Fitting a Nanobody to an LCCL Domain

A surface that mixes aromatic rings, polar side chains and an exposed carboxylate poses a chemical problem: covering it buries greasy area, but also strips water from groups that then need new partners. Such a site, on an LCCL domain-containing protein from Roseibacterium elongatum, was the target of a 122-residue nanobody. Nothing was measured in a laboratory; all structures and outcomes were computed.

Target sequence: MLAVAGLAAPALADWTASPQSMGLAGQVGQGFPYQCPPTGAVSQVIWGSGHYTSDSAICPAAVHAGRIDVAPGGVVSVVVTGPQTAYGGISRFGVTSNAYGAWDQSYGFR

Starting nanobody: QVQLQESGGGLVQAGGSLRLSCAVSGSFFSINSVGWYRQAPGKQREFVASITSGGSTYYRDSVKGRFTISRDNAKNTVYLQMNSLKPEDTAVYYCNAVVTSIGDPGIRGSYWGQGTQVTVSS

Predicted starting complex, target first:
């Protein structure tokens, strides 16, 4: 870590959250806003294109989906969805997502 | 391969405290998140708390203010400090880790421990 103090940077921490880690992945059809702070990290691995696995980090996925840019960040509307049999991997807007087979909890952006 | 070992469960009176531990071992994986879930007889498994690789923490509303999740990176161990325990907290508590292979990010897994029983008597 680049941080010198014993406290983690809030922006880095906020860019690691997923619907699964927030305990919201099972609420299919529910939407919620999520604030992505400026200058976050896109290093977390994500899976999908347009629809992402529930453990994909929201803010990197939001950049990948074209909803925000890393520098300014922004607020996105997340919609929890159900299972998918496949997720496509592709590079978009400087973020590379990975392919995956079946996963039982997903999300997208409104 | 990743292995999870829970410990710290037991019998405690209402109002008491317990500290659960989840020791995560293995090589060639990075840990995306570690979470605690619980399941009482006849009920669905439910989310309790989680901590991400970035240090963000999340809690089920009914445990906020009573439970604290934390991580000791030197020991690869995640803790759940449970204070002000109530009979409705009685359940088997499971640790879950979501991981990604260091060499192939398309390879990942969700791993569960065997569970540890927490019983809160009134």
């Amino acid at each position: 870590m680049l941080a010198v103090a014993g406290l983690a940077a809030p922006a880095l921490a906020d860019w690691t959250a997923s619907p699964q880690s927030m305990g919201l992945a099972g609420q299919v059809g529910q939407g919620f806003p999520y604030q992505c702070p400026p200058t976050g990290a896109v290093s977390q691995v994500i899976w999908g294109s347009g629809h992402y696995t529930s453990d994909s980090a929201i803010c990197p996925a939001a950049v990948h989906a074209g909803r925000i840019d890393v520098a300014p960040g922004g607020v996105v509307s997340v919609v929890v969805t159900g299972p998918q049999t496949a997720y496509g991997g592709i590079s978009r807007f400087g973020v590379t997502s990975n392919a995956y087979g079946a996963w039982d909890q997903s999300y997208g952006f409104r | 391969q990743v292995q999870l070992q829970e410990s710290g469960g037991g019998l405690v009176q209402a109002g008491g405290s317990l500290r659960l531990s989840c020791a995560v071992s293995g090589s060639f994986f990075s840990i995306n998140s570690v979470g605690w879930y619980r399941q009482a007889p006849g009920k669905q498994r439910e989310f309790v708390a989680s901590i991400t690789s970035g240090g963000s923490t999340y809690y089920r509303d009914s445990v906020k203010g009573r439970f604290t999740i934390s991580r000791d990176n030197a020991k690869n161990t995640v803790y759940l400090q449970m204070n002000s325990l109530k009979p409705e907290d009685t359940a088997v508590y499971y640790c879950n880790a979501v991981v990604t292979s260091i060499g192939d990010p398309g390879i990942r897994g969700s791993y569960w421990g065997q569970g540890t029983q927490v019983t809160v008597s009134s």

Numbering runs sequentially along each chain, not by an antibody scheme. In the starting model, the binder's CDR2 and framework Phe47 lay against the target's stretch from Thr16 to Gly23, while CDR3 reached target Trp47, Asp55, Tyr100 and Trp103. A script chose the replacements, all in the binder, and each mutant was built on and compared with the best design so far, the incumbent.

The first mutant, p.Ser33Phe, changed a CDR1 serine that had no steady contact with the target. It was annotated as affinity-enhancing in the prediction and became the incumbent. The new ring packed against target Gln20, Ser21 and Asp55, probably filling space that serine was too small to reach.

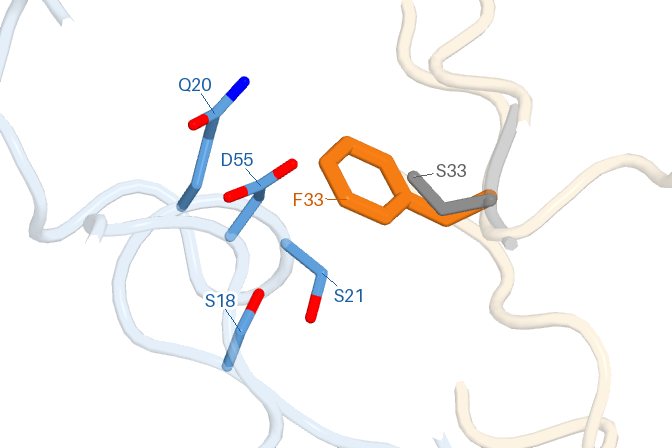
Close-up of p.Ser33Phe with target Gln20, Ser21 and Asp55, showing the old side chain in gray, the new one in orange and target residues in blue. Dashes in these pictures mark polar contacts in a single prediction; the description keeps to bonds found in a majority of the models.

In CDR3, p.Arg108Ser removed an arginine that packed on target Trp47, Tyr100 and Trp103, hydrogen-bonded to Thr53 and formed a salt bridge with Asp55. The computed verdict was a probably much worse binder, with no reliable pose. Serine presumably lacked both the reach to cover the rings and the charge to answer the carboxylate.

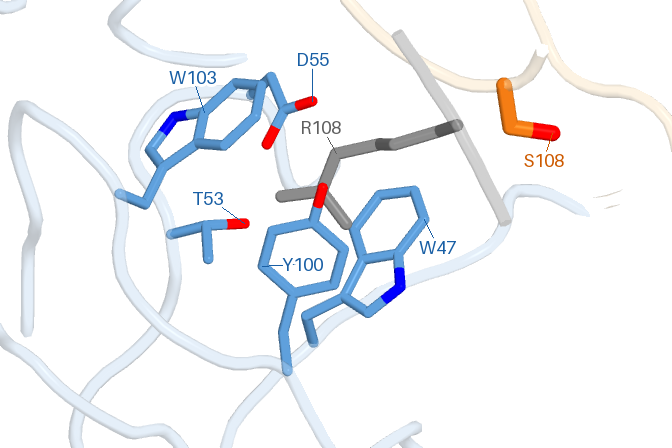
p.Arg108Ser laid onto the earlier pose, with target Trp47, Asp55, Tyr100 and Trp103.

The pair p.Gly54Arg/p.Arg108Met changed the same arginine and a CDR2 glycine that grazed target Ala13 and Thr16. It left the predicted hold far looser, and the binder could not be placed with confidence. Methionine offered length without charge, which may have left target Asp55 unpaired, although the bulk added at 54 could also have been responsible.

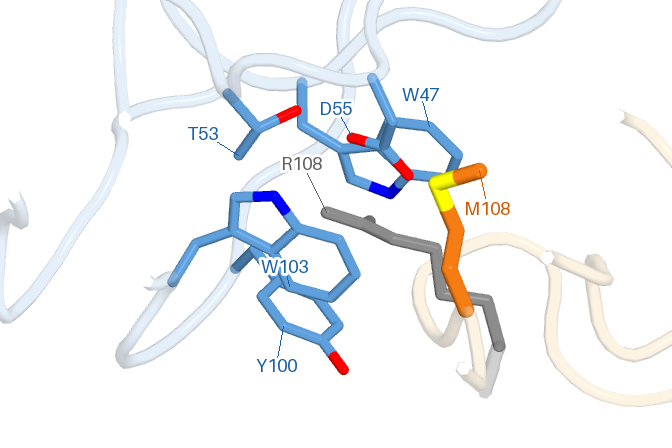
p.Arg108Met on the earlier pose, among target Trp47, Asp55, Tyr100 and Trp103.

Next, p.Ser56Gly/p.Arg108Lys combined another change at 108 with removal of a CDR2 serine that hydrogen-bonded to the backbone of target Ala13. With these swapped in, the design was predicted to be a much stronger binder, and it became the incumbent. Gly56 only brushed target Ala13. Lys108 kept the aromatic packing and the salt bridge, packed on target Asp55 and made a backbone hydrogen bond with target Tyr100. A slimmer cation may have fitted better, or glycine may have relaxed CDR2; neither was tested alone.

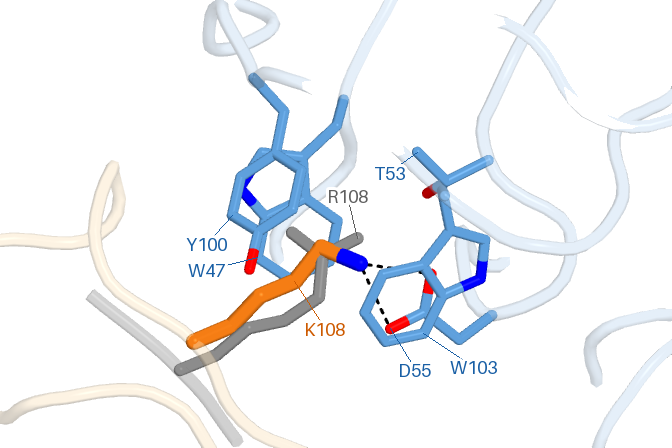
p.Arg108Lys with target Trp47, Thr53, Asp55, Tyr100 and Trp103.

Binder Tyr58, in CDR2, rested on target Ala17 and Met22, and Pro105, in CDR3, on target Val45. When p.Tyr58Phe/p.Pro105Ala was introduced, the model predicted far looser binding and gave no dependable pose. The ring survived at 58, so the loss of its hydroxyl, or of proline's restraint on the loop, may have been costly.

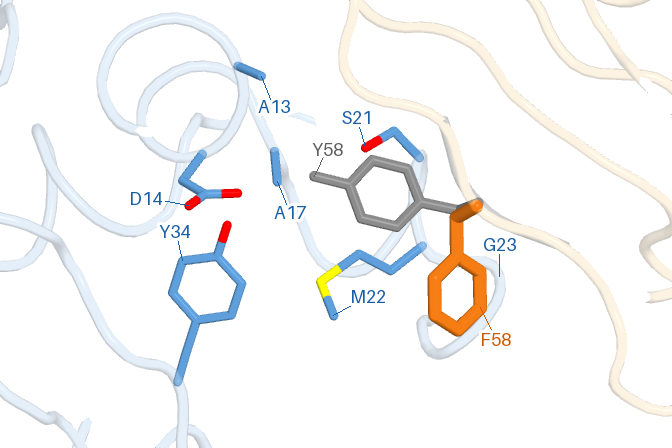
p.Tyr58Phe on the earlier pose, beside target Ala17, Ser21 and Met22.

The mutant p.Ile51Leu/p.Pro105Asp altered that proline along with a CDR2 isoleucine lacking steady target contact. Its predicted annotation was strongly affinity-reducing, and its placement was uncertain. Aspartate would be a poor partner for the nonpolar target Val45, though leucine might also have disturbed the binder's own packing.

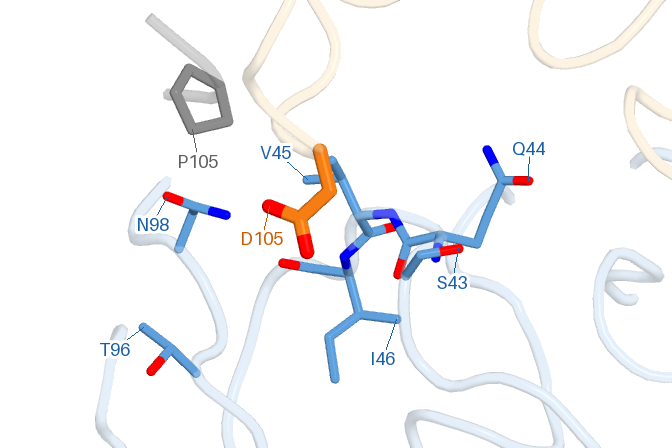
p.Pro105Asp on the earlier pose, near target Val45 and Asn98.

In p.Phe33Tyr/p.Thr52Asn, the old phenylalanine touched target Gln20, Ser21 and Asp55, and the CDR2 threonine both packed on and hydrogen-bonded to target Thr16. The computed verdict was a probably neutral change, and the incumbent stayed. Asn52 kept only the hydrogen bond, and neither Tyr33 nor binder Val98 packed on target Asp55 any longer. Binder Tyr58, Val98 and Thr100 gained packing on target Ser21, Trp103 and Trp47, respectively, which perhaps offset the losses.

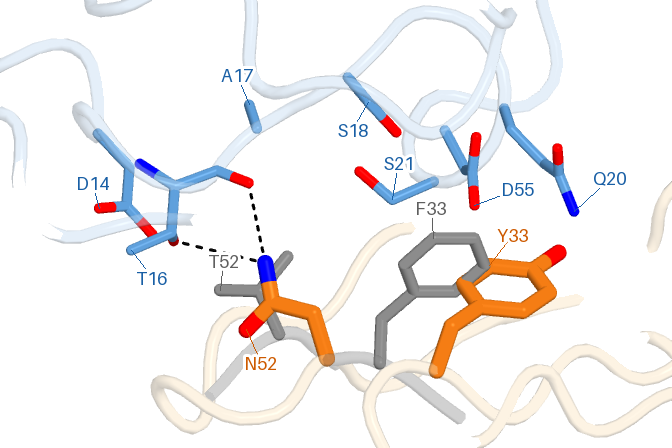
p.Phe33Tyr/p.Thr52Asn with target Thr16, Gln20, Ser21 and Asp55.

The replacement p.Ser101Asp fell on a CDR3 serine with no lasting target contact. It left the modelled grip much looser, with no trustworthy pose. The contacts did not explain this; the charge may have altered the loop's shape.

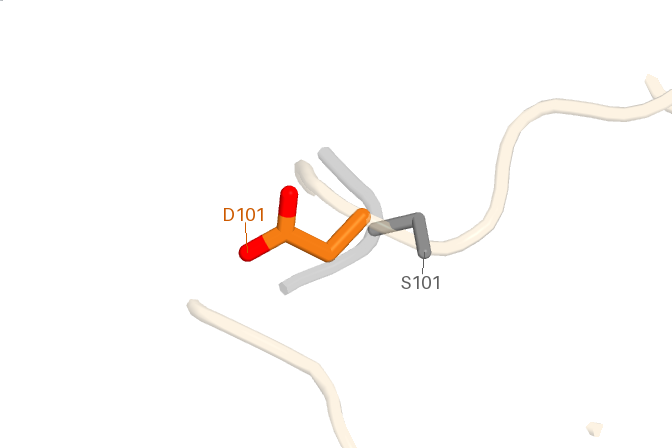
p.Ser101Asp on the earlier pose, with no target residue close enough to be drawn.

The pair p.Tyr58Leu/p.Thr100Ile changed the tyrosine over target Ala17 and Met22 and a CDR3 threonine that skimmed target Val45 and Trp47. The design ended up a far weaker binder in the prediction, and its pose shifted. Leu58 kept only target Met22, while Ile100 packed on target Val45 and Trp47. Binder Tyr37 and Asn96 gained hydrogen bonds to target Gln20, and Ser110 met target Trp103, but Phe33 left target Asp55. The new contacts apparently did not repay the disturbed fit.

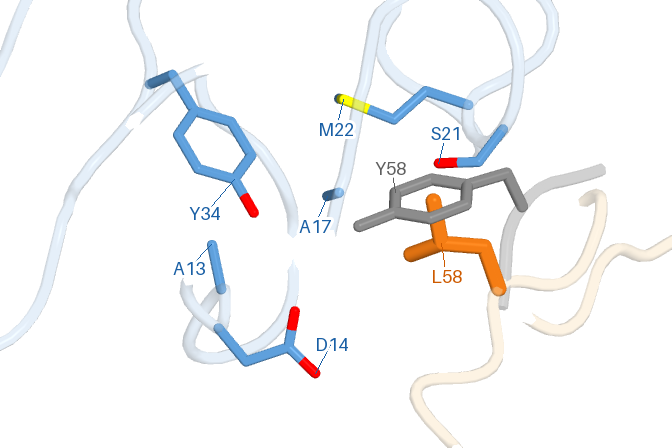
p.Tyr58Leu with target Ala17, Ser21 and Met22.

Within CDR2, p.Ile51Glu/p.Gly55Ile changed the noncontacting isoleucine and a glycine lightly touching target Ala13. Much looser binding was predicted on their introduction, and no pose was convincing. Glutamate may have put charge in a normally buried position, or the branched isoleucine may have strained the turn.

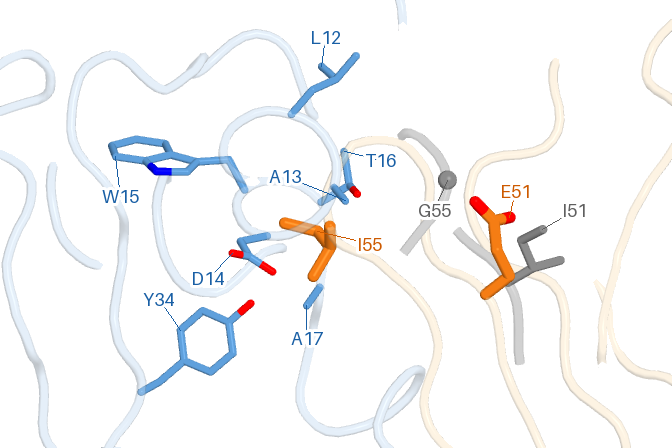
p.Ile51Glu/p.Gly55Ile on the earlier pose, near target Ala13, Thr16 and Ala17.

The mutant p.Ser50Arg/p.Lys108Ile replaced a CDR2 serine, which packed on target Ser21 and hydrogen-bonded to its backbone, and the lysine paired with target Asp55. It was annotated as sharply reducing predicted affinity, and the docking was unresolved. Arginine may have crowded a close contact, while isoleucine could not supply the salt bridge.

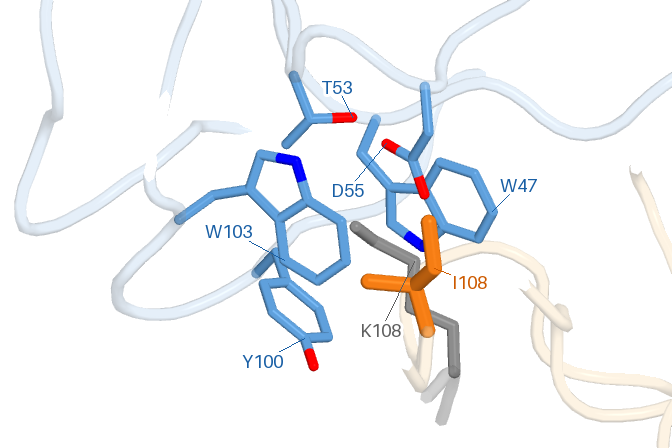
p.Lys108Ile on the earlier pose, among target Trp47, Asp55, Tyr100 and Trp103.

On its own, p.Thr100Trp enlarged the binder threonine at the edge of target Val45 and Trp47. The model marked it as probably a far worse binder and could not seat it reliably. The light contact perhaps left too little room for an indole.

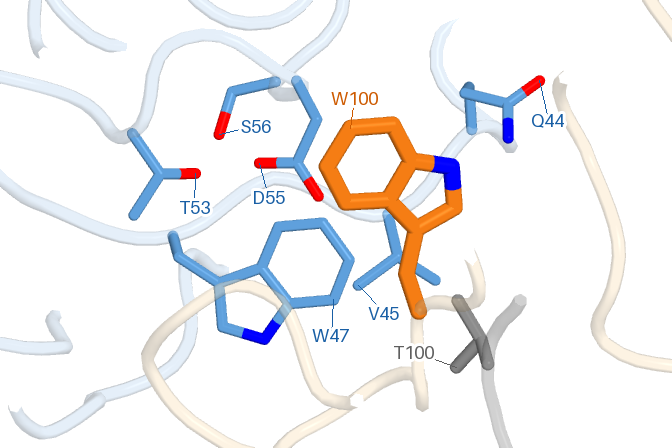
p.Thr100Trp on the earlier pose, beside target Val45, Trp47 and Asp55.

Another single replacement, p.Tyr58Arg, removed the ring lying on target Ala17 and Met22. It left the predicted hold much looser, without a settled pose. A flexible, charged side chain probably suited this nonpolar patch less well than tyrosine's flat face.

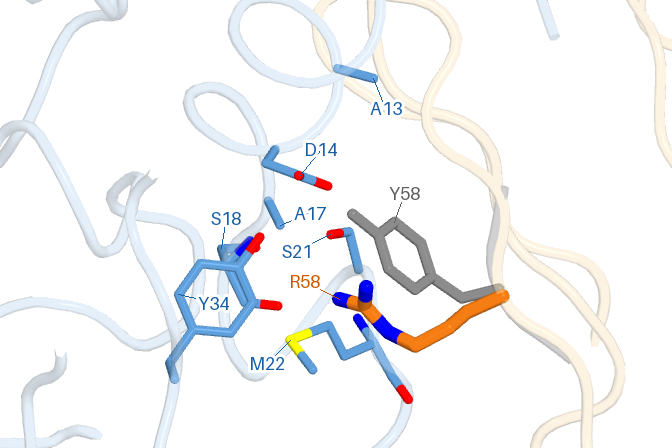
p.Tyr58Arg on the earlier pose, with target Ala17, Ser21 and Met22.

The pair p.Tyr58Met/p.Pro105Val revisited that tyrosine and the proline on target Val45. This swap gave a much weaker predicted binder of uncertain orientation. Both new residues were hydrophobic, suggesting that at least one position needed a particular shape as well.

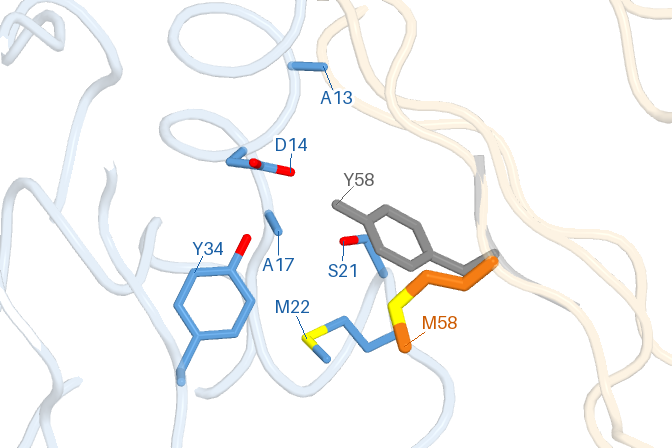
p.Tyr58Met on the earlier pose, near target Ala17 and Met22.

In p.Gly55Val/p.Tyr58Ser, the glycine beside target Ala13 grew and the tyrosine on target Ala17 and Met22 shrank. What the model showed was far looser binding in a shifted pose. Val55 had no steady contact, and Ser58 merely grazed target Gly23 and Leu24. Binder Val98 and Ser110 gained target Trp103, and Ser110 also Asp104. However, binder Phe33 lost target Asp55, Phe47 lost target Met22, and Ser50 lost its hydrogen bond to target Ser21. Without the ring, this side of the interface may have slipped, though valine could have contributed.

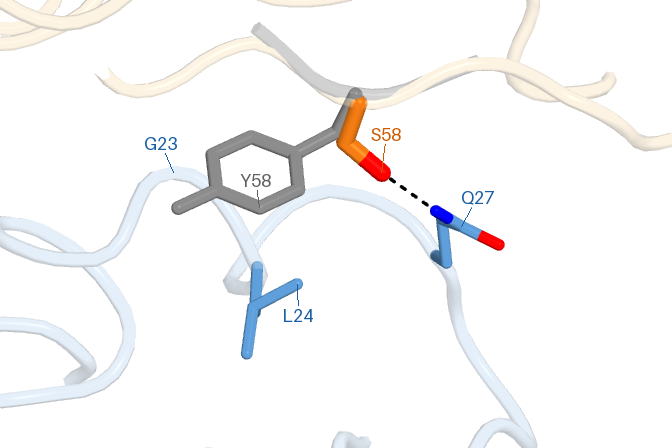
p.Tyr58Ser, with the old binder laid onto the new pose, near target Gly23, Leu24 and Gln27.

The mutant p.Phe33Ile/p.Gly103Tyr changed the ring on target Gln20, Ser21 and Asp55 and a CDR3 glycine without steady target contact. Its computed annotation was affinity-enhancing, and it became the incumbent. Ile33 kept the same partners, Tyr103 found no steady one, and binder Tyr58 gained packing on target Ser21. Position 33 thus seemed to need bulk rather than aromaticity, but the contacts did not reveal which replacement brought the gain.

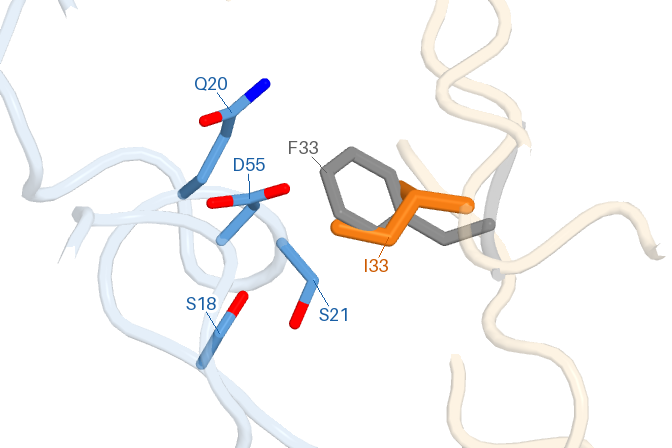
p.Phe33Ile with target Gln20, Ser21 and Asp55.

In p.Gly54Pro/p.Lys108Ser, the glycine skirted target Leu12, Ala13 and Thr16. The lysine held the target's aromatic cluster and Asp55, and by then also hydrogen-bonded to target Thr53. The computed verdict was a probably much worse binder, with no credible pose. Serine again removed reach and charge, and proline may have distorted CDR2.

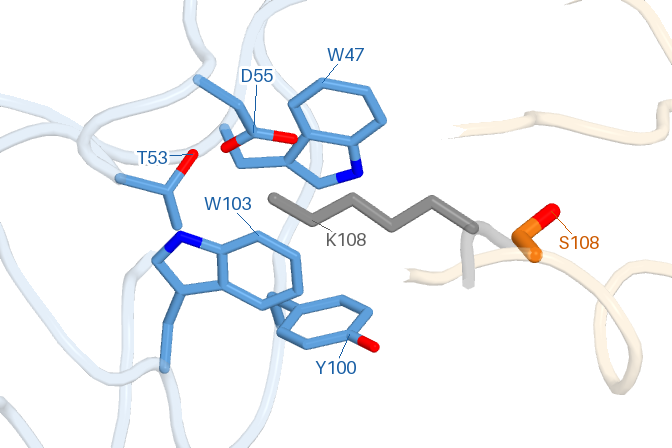
p.Lys108Ser on the earlier pose, with target Trp47, Thr53, Asp55, Tyr100 and Trp103.

The pair p.Gly54Asn/p.Pro105Trp changed the same glycine and the proline against target Val45. It left the expected hold far looser, and the complex was poorly defined. Tryptophan may have been too large, or position 54 may have needed glycine's flexibility.

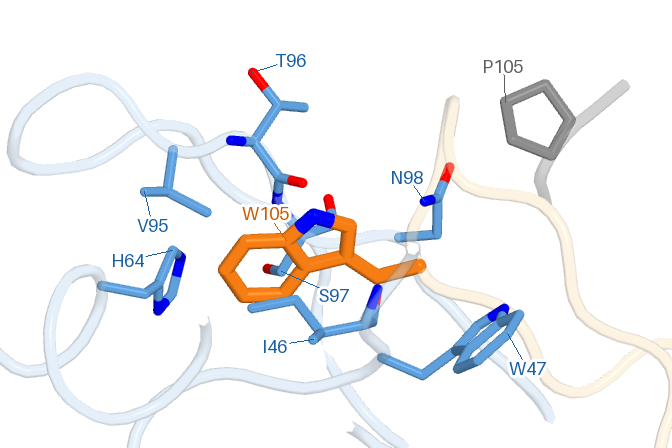
p.Pro105Trp on the earlier pose, near target Trp47, Thr96 and Asn98.

The best design overall carried p.Ser33Ile/p.Ser56Gly/p.Gly103Tyr/p.Arg108Lys. It was predicted to bind far better than the starting nanobody, with a confidently modelled interface.

Final nanobody: QVQLQESGGGLVQAGGSLRLSCAVSGSFFSINIVGWYRQAPGKQREFVASITSGGGTYYRDSVKGRFTISRDNAKNTVYLQMNSLKPEDTAVYYCNAVVTSIYDPGIKGSYWGQGTQVTVSS

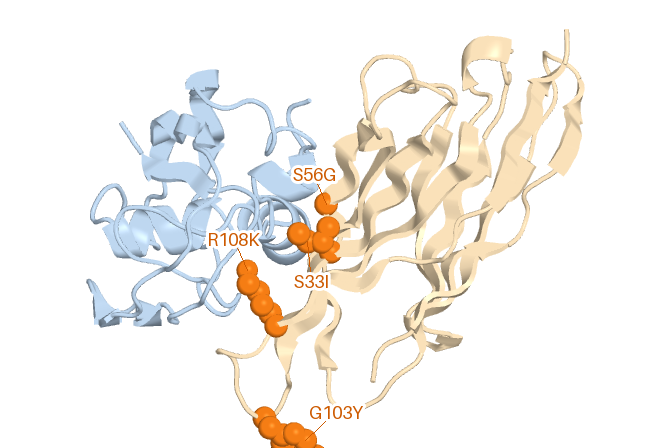
The whole final complex, with the target in pale blue, the binder in pale orange and side chains that differ from the start as orange spheres.

For this target, the predictions favored a long cation at binder position 108, with lysine in the best design, lying among target Trp47, Tyr100 and Trp103 and pairing with Asp55. They favored a sizeable hydrophobic residue at 33, against target Gln20, Ser21 and Asp55, and tyrosine at 58, over target Ala17 and Met22. Binder Phe47 and Val98 added packing, while Asn32, Ser50, Thr52 and Ser53 supplied hydrogen bonds to target Gln44, Ser21 and Thr16. Pro105 on target Val45 and the glycines at 54 and 55 appeared worth keeping, although they were changed only in pairs. The predictions argued against an uncharged residue at 108, loss of Tyr58, tryptophan at 100 and aspartate at 101.